# A nanobody interface with a sigma subunit from Pseudonocardiaceae

The target is a specialized sigma subunit of DNA-directed RNA polymerase from Pseudonocardiaceae, or possibly one domain of it. The site takes in a strand running from A51 to V56, the nearby S2 and D49, a helical patch around L30 and P34, and a helix bearing R70, R73, R74 and S77.

Target sequence: MSYTVDVSRADKVWHVHVVEIDRVTQARTLAEVPEMAIDLIYIMTGESDAALDVEVDLPETAAKHLAEARRLRRVESEARSAAATELREAAVELKRQGLSMRDLGDAIGVSHQRASQLTSGRT

Starting nanobody sequence: QVQLVESGGGSVQAGGSLRLSCAASGTILSDNPVGWFRQAPGKEREGVAALNSFFGSTYYADSVKGRFTVSLDNAKNTVYLQMNSLKPEDTALYYCAASASRNKYGLPAEFYDYWGQGTQVTVSA

Modelled complex:
Amino acid sequence: MSYTVDVSRADKVWHVHVVEIDRVTQARTLAEVPEMAIDLIYIMTGESDAALDVEVDLPETAAKHLAEARRLRRVESEARSAAATELREAAVELKRQGLSMRDLGDAIGVSHQRASQLTSGRT
Amino acid sequence: QVQLVESGGGSVQAGGSLRLSCAASGTILSDNPVGWFRQAPGKEREGVAALNSFFGSTYYADSVKGRFTVSLDNAKNTVYLQMNSLKPEDTALYYCAASASRNKYGLPAEFYDYWGQGTQVTVSA
């Protein structure tokens, strides 16, 4: 059974509302929110270790920036993975053409140790 | 898309330790809840440990509290489960799982959208 927990900033604390029991508590930090909500649910219902669906109400401008930052992180992660794949393909091709690990590393811009790592998983 | 690949499973005597790893691609584990689940033969899959970096919090099943520790290596986008003081009842197929929603806290399997293939842990008496 899961509870909906609405969290909003009020002055210097976080207001914590557990919707299904319509009760509130406070947390000094966001890290305390799950503990405070679980304790409130236990006090009110006797249920231990309740599962939570937590919604933090951030200022609209901050929420938009955070959402964009998360989107850009995903794009960066995908691009980093794709670039690693392309680098490995280049290394494998140059090894097939007979380059030494030193020349291979210099050609693709990595150490010869890294060049060896890139090509060793296929031999 | 999103892939989760577990490793580190194996056989160990009771009282021993193992560290499981779950490498992720297609999602950022520091942004999304990630958890470890297990399923023993003939039993229901159960939640073991979860990490939610947005809240800075961890959750553990009572059966593993004090023995297991979940942690995250952001640079490697890899989550670990350190299992100490292993018992025969810890024998199971262990799964890594991640949520698409950052606001989930707890061990209900329905909170988690992406699942690995599992790694076997066997603890002999």
């Amino acid at each position: 059974m899961s509870y909906t927990v609405d969290v909003s900033r009020a002055d210097k604390v976080w207001h914590v509302h557990v919707v299904e029991i319509d009760r509130v508590t406070q947390a000094r930090t966001l890290a305390e929110v799950p503990e405070m909500a679980i304790d409130l649910i236990y006090i009110m219902t006797g249920e231990s270790d309740a599962a939570l669906d937590v919604e933090v109400d951030l200022p609209e401008t901050a929420a938009k920036h955070l959402a964009e930052a998360r989107r850009l992180r995903r794009v960066e992660s995908e691009a980093r993975s794709a670039a690693a794949t392309e680098l490995r393909e280049a290394a494998v091709e140059l090894k097939r053409q007979g380059l030494s690990m030193r020349d291979l590393g210099d050609a693709i811009g990595v150490s010869h140790q890294r060049a060896s790592q890139l090509t060793s998983g296929r031999t | 898309q999103v892939q989760l690949v577990e490793s580190g499973g194996g056989s160990v005597q009771a009282g021993g330790s193992l560290r499981l790893s779950c490498a992720a691609s297609g999602t950022i584990l520091s942004d999304n809840p990630v958890g470890w689940f297990r399923q023993a033969p003939g039993k229901e899959r159960e939640g073991v440990a979860a990490l939610n970096s947005f809240f800075g919090s961890t959750y553990y099943a009572d059966s593993v509290k004090g023995r297991f520790t979940v942690s995250l290596d952001n640079a490697k986008n890899t989550v670990y489960l350190q299992m100490n003081s292993l018992k025969p009842e810890d024998t199971a197929l262990y799964y890594c799982a991640a949520s698409a929603s950052r606001n989930k806290y707890g061990l209900p399997a329905e909170f988690y959208d992406y699942w690995g293939q599992g790694t076997q842990v066997t603890v002999s008496a």

Every structure and every effect on binding described here is computed, and none is measured. Numbering is sequential along each chain and follows no antibody scheme. Each round alters the best design to that point, called the reference. Changed residues always belong to the nanobody, and the partners they touch belong to the target.

## The ends of the binding surface

Round 1 combines D31->K, Y105->F and F111->M. In CDR1, D31 forms a salt bridge with R73 and a backbone hydrogen bond to R70. In CDR3, Y105 lies against P34, I38 and L52, pairing its backbone with L52, while F111 covers S2, A51 and L52. The variant ranks worse, and no reliable binding arrangement emerges. A lysine facing arginines is a plausible cause, but the three changes cannot be separated.

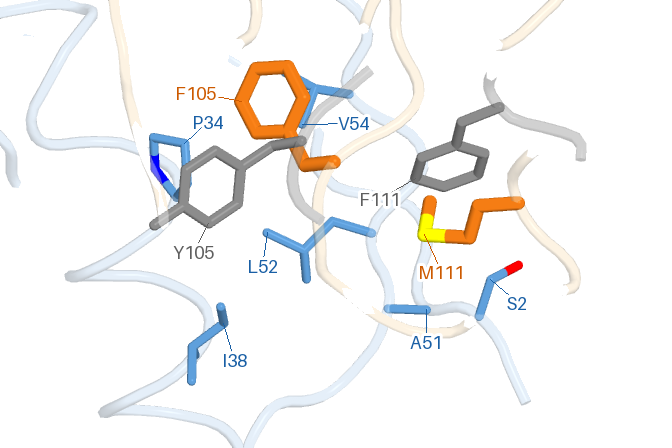
Y105->F and F111->M near target S2, P34, I38, A51 and L52, with old side chains gray, new ones orange and target residues blue. Only one of the repeated predictions is pictured each time, with dashes for its possible hydrogen bonds; the discussion ignores those that don't recur across predictions.

Round 2 makes I28->L, R102->P and N103->S. I28 touches S77, R102 sits against the similarly charged R70, and N103 hydrogen-bonds to D53, E55 and the backbone of V54. The predicted effect is positive, and this design becomes the reference. L28 now meets R73, P102 retains the R70 contact, and S103 keeps the D53 bond and backbone pairing with V54. Relief of charge repulsion at R70 may contribute, although this round does not isolate it.

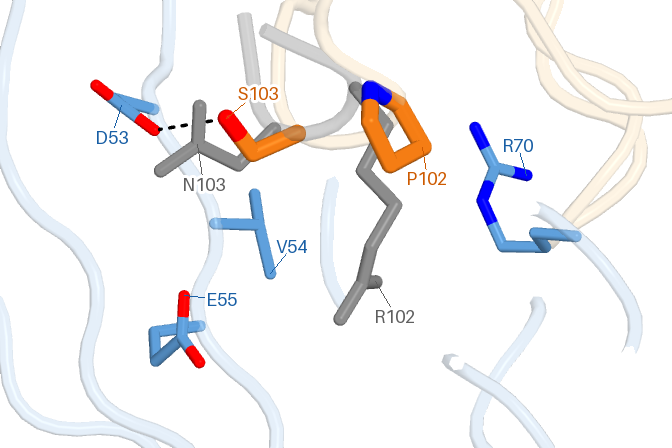
N103->S and R102->P beside target D53, V54, E55 and R70.

## The strand edge and the arginine-bearing helix

Round 3 tests Y105->K alone, replacing a ring that rests on P34 and L52. The design is predicted to bind far worse and cannot be placed on the target with confidence. A charged side chain probably suits this nonpolar patch poorly.

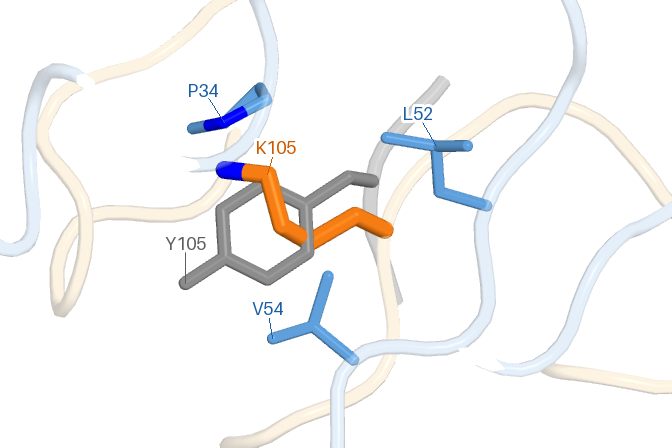
Y105->K beside target P34, L52 and V54.

In round 4 the only change is L28->Y, at a leucine that contacts R73. The variant ranks far better and takes over as the reference. Y28 spans R73, E76 and S77, and hydrogen bonds to target R74 appear from the nanobody's Y114 and G26 backbone. Nanobody F55 shifts from target V54 and V56 toward A31. The broad ring likely covers more of the helix and helps seat CDR1.

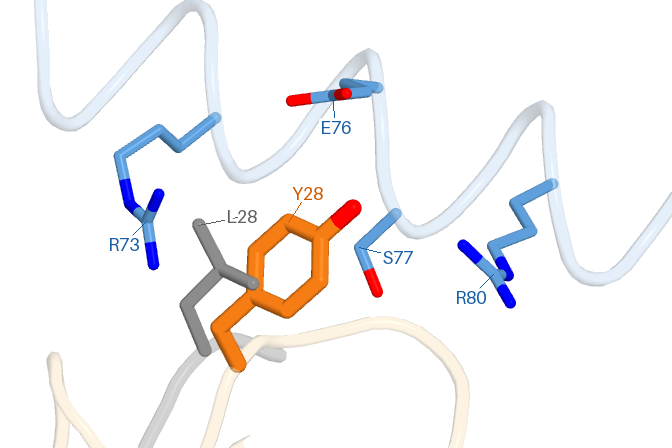
L28->Y among target R73, E76, S77 and R80.

Round 5 brings Y28->T, N32->R and S103->N. Y28 lies along the helix, N32 has no stable partner, and S103 bonds to D53 and V54. The predicted effect is strongly negative, with no dependable model of the complex. Losing the ring and adding positive charge near the target's arginines could both be responsible.

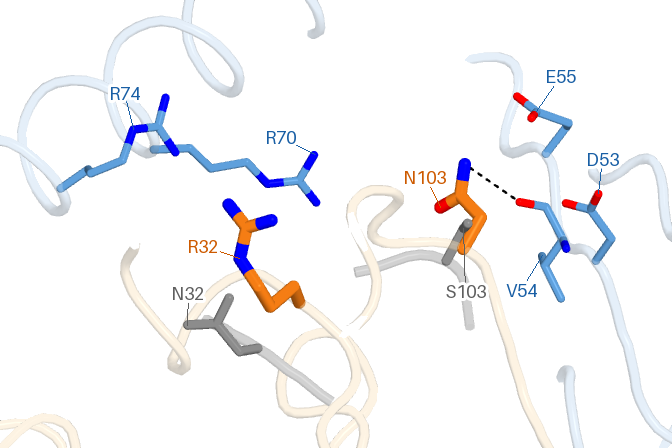
S103->N and N32->R with target D53, V54, E55, R70 and R74.

Round 6 joins D31->E, F55->L and S103->L. D31 pairs with R73, F55 in CDR2 covers L30, A31 and P34, and S103 bonds to D53 and V54. This combination ranks far worse. E31 keeps the salt bridge, and L103 trades the D53 bond for side-chain contact with V54, but L55 only grazes L30 and A31. The nanobody's G26 and S30 also lose their bonds to target R74 and R73. Thinner coverage by CDR2 and a loosened CDR1 are both possible explanations.

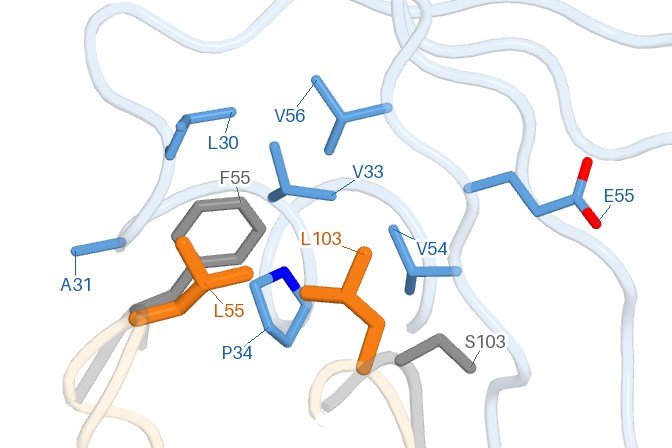
F55->L and S103->L near target L30, A31, P34 and V54.

Round 7 applies Y28->T, S103->N and Y105->V, altering the ring on the helix, the serine bonded to D53, and the ring over P34, L52 and V54. The result is predicted to bind worse. N103 adds contacts with V54, and V105 preserves those with P34 and L52. T28, however, scarcely reaches R73 and S77, and the same two CDR1 hydrogen bonds disappear, making the smaller residue at 28 a likely contributor.

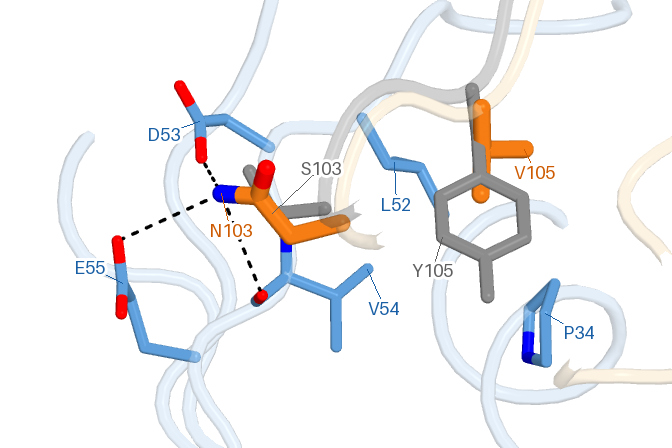
Y105->V and S103->N along target P34, L52, D53 and V54.

## CDR3 along the strand

The changes in round 8 are S101->G, P102->Y and S103->N. S101 has no regular partner, P102 touches R70, and S103 bonds to the strand. The variant ranks worse. G101 remains free, Y102 still meets R70, and N103 adds contacts with V54, while nanobody Y59 loses target I38 and A50. Replacing serine and proline may make the loop too flexible, though the contacts do not establish this.

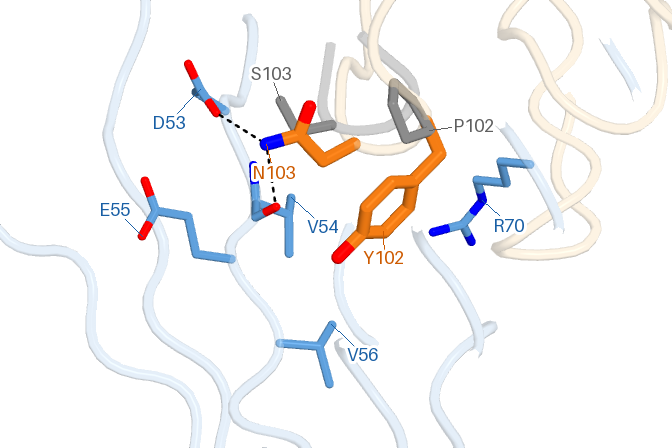
S103->N and P102->Y near target D53, V54, E55 and R70.

Round 9 enlarges the ring lying over S2, A51 and L52 with F111->W. The predicted effect is negative. Tryptophan touches the same residues, so the contacts offer no explanation, and the extra bulk may simply fit less well.

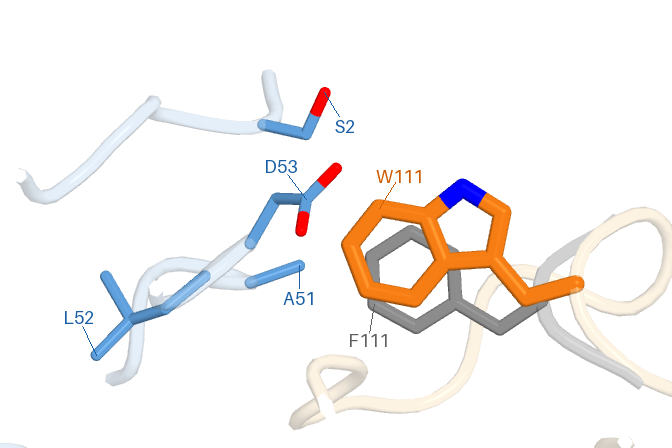
F111->W against target S2, A51 and L52.

## CDR1 beside R73 and R74

Round 10 makes N32->R by itself, at a position without a lasting target contact. The design is predicted to bind far worse. R32 comes close to target R74, which loses its hydrogen bonds with the nanobody's G26 and Y114. Repulsion between the arginines is the likely cause, so even a position that touches nothing can be constrained by nearby charge.

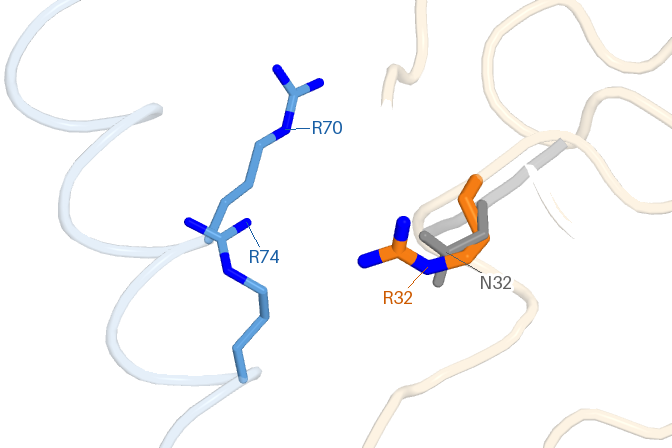
N32->R near target R70 and R74.

In round 11, S30->A removes a hydroxyl that hydrogen-bonds to R73. It ranks far worse. The alanine finds no steady partner, and the nanobody's G26 and Y114 again let go of target R74. The serine's bond appears to help position the surrounding loop.

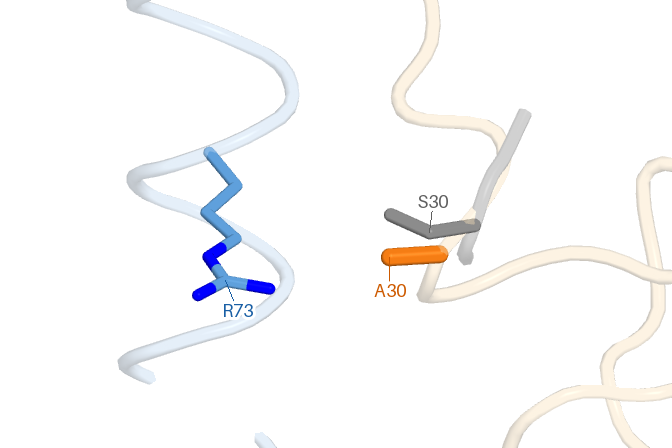
S30->A beside target R73.

## CDR2 and the flanks of CDR3

Round 12 combines F55->V, Y59->I and A100->E. F55 covers L30, A31 and P34; Y59 touches I38 and D49 and bonds to the A50 backbone; A100 has no consistent contact. The predicted effect is negative. E100 gains a salt bridge with R74, but V55 no longer reaches P34 and I59 loses its hold on the target. The missing aromatic contacts may outweigh the new charge pair.

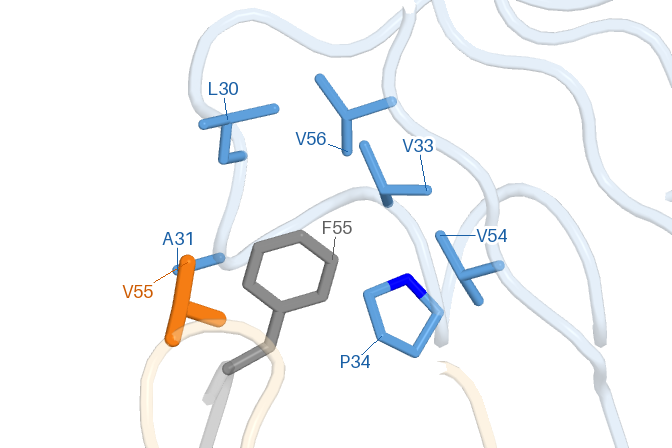
F55->V near target L30, A31 and P34.

Round 13 introduces Y28->N, A100->Y and K104->I, at the ring on the helix, the unengaged alanine, and a lysine that forms a salt bridge with D53. This design ranks far worse. N28 retains only R73, Y100 brushes R74, and I104 hardly meets L52 or D53. Both the helix coverage and the charge pair are diminished, and either could account for the decline.

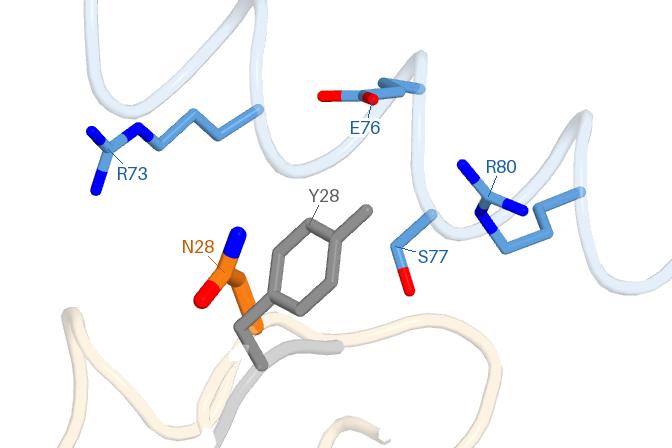
Y28->N with target R73, E76, S77 and R80.

With P102->R alone, round 14 restores the starting residue where proline touches R70. The variant is predicted to bind worse. R102 still contacts R70 but brings like charges together. Repulsion, loss of proline's rigidity, or both could explain this, and the result suggests that proline contributed in round 2.

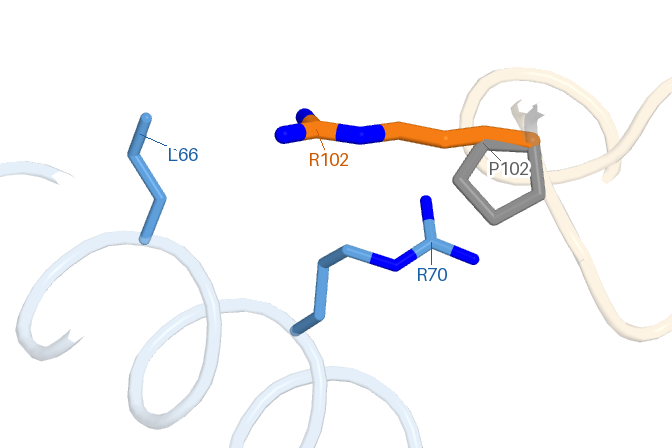
P102->R beside target L66 and R70.

Round 15 makes N32->E, K104->I and Y105->H. N32 is unengaged, K104 pairs with D53, and Y105 rests on P34, L52 and V54. The predicted effect is strongly negative. E32 forms a salt bridge with R74 and H105 keeps P34 and L52, but I104 has only a glancing contact with L52. As in round 13, the lost D53 salt bridge is a suspect, here along with a more polar ring at 105.

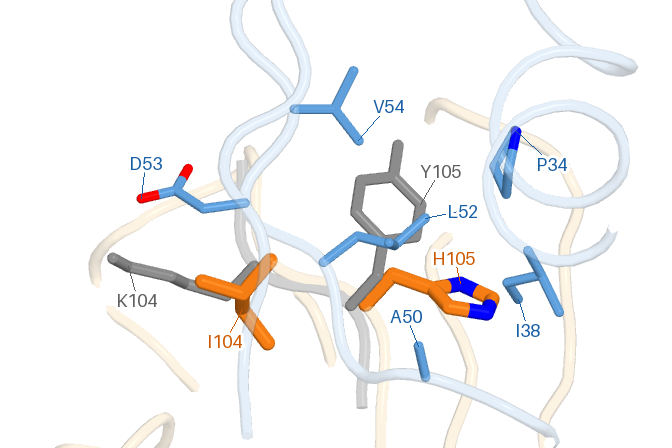
Y105->H and K104->I near target P34, L52, D53 and V54.

## CDR1 and CDR3 together

Round 16 tries G26->Q, T27->Q and F111->R. The G26 backbone bonds to R74, S77 and S81, the T27 backbone bonds to S77, and F111 covers S2, A51 and L52. The variant ranks far worse, and its position on the target is unresolved. A side chain at 26 might disrupt the close backbone approach, while arginine at 111 would put charge on a largely nonpolar surface.

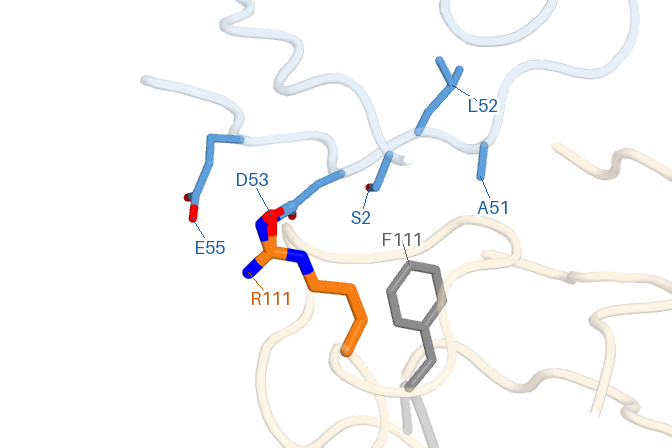
F111->R near target S2, A51, L52 and D53.

Round 17 brings together T27->I, S103->L and Y105->V. T27 bonds to S77 through its backbone, S103 bonds to D53 and V54, and Y105 lies over P34, L52 and V54. The design is predicted to bind better and becomes the reference. I27 adds contact with R74, L103 leans on V54 while giving up D53, and V105 still meets P34 and L52. All three keep their backbone hydrogen bonds, so added nonpolar contact on a preserved backbone arrangement may explain the gain. L103 and V105 each appeared earlier in lower-ranked combinations, which shows how little a group's outcome says about one member.

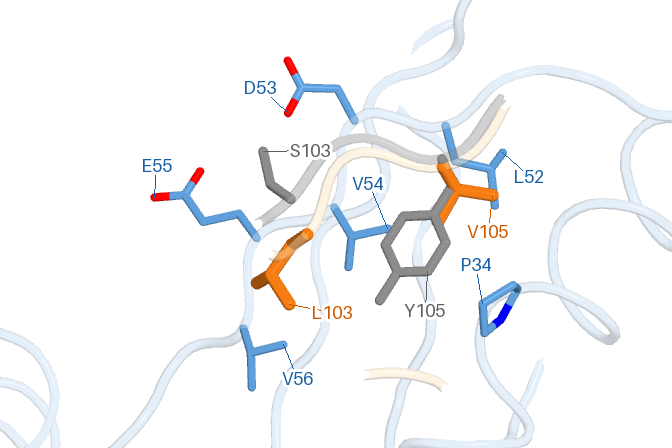
Y105->V and S103->L along target P34, L52, D53 and V54.

Round 18 combines Y28->H, L103->S and Y114->E. Y28 spans R73, E76 and S77, L103 lies against V54, and Y114 hydrogen-bonds to R74. The variant ranks worse. S103 regains the D53 bond, but H28 touches only R73 and E114 finds no stable partner, despite a charge opposite to that of R74. The nanobody's I27 and S30 also lose contacts with target R74 and R73, pointing to a looser modelled grip on the helix.

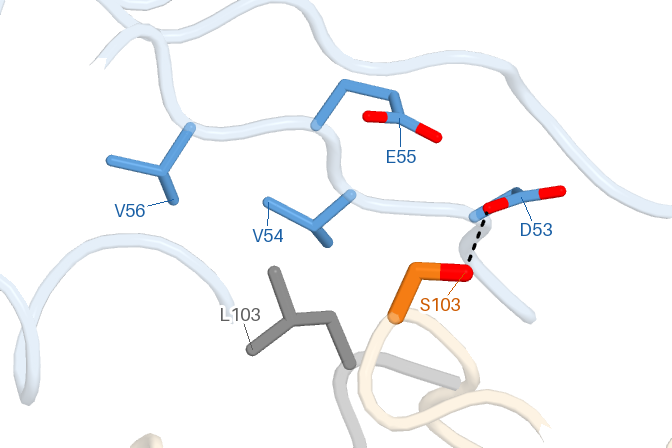
L103->S beside target D53, V54, E55 and V56.

## The complete interface

The best design overall comes from round 17. It differs from the start by T27->I, I28->Y, R102->P, N103->L and Y105->V, ranks far better, and has a confidently predicted interface.

Final nanobody sequence: QVQLVESGGGSVQAGGSLRLSCAASGIYLSDNPVGWFRQAPGKEREGVAALNSFFGSTYYADSVKGRFTVSLDNAKNTVYLQMNSLKPEDTALYYCAASASPLKVGLPAEFYDYWGQGTQVTVSA

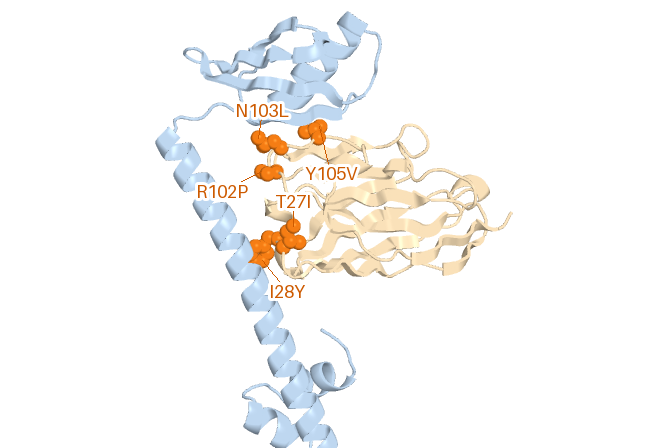
The whole final complex, with the target pale blue, the nanobody pale orange and side chains that differ from the start as orange spheres.

On the target's arginine-bearing helix, the predictions favor a broad tyrosine at nanobody position 28 and a hydrogen-bonding serine at 30, both supported by single changes. The preferred design also has glycine at 26, isoleucine at 27, an acidic residue at 31 facing target R73, and tyrosine at 114 bonded to target R74, though these were varied only in groups.

Along the target's strand, the predictions favor backbone pairing from nanobody positions 103 and 105, with nonpolar side chains such as leucine and valine. Proline at 102 and phenylalanine at 111 each outrank the substitution tested alone. Less directly, the results support a lysine at 104 for target D53 and a phenylalanine at 55 for target L30 and P34.

The changes to avoid, by these predictions, are arginine at 32 or 102, lysine at 105, tryptophan at 111, loss of the hydroxyl at 30 and a smaller residue at 28. New salt bridges to target R74 do not rescue designs that give up established contacts elsewhere.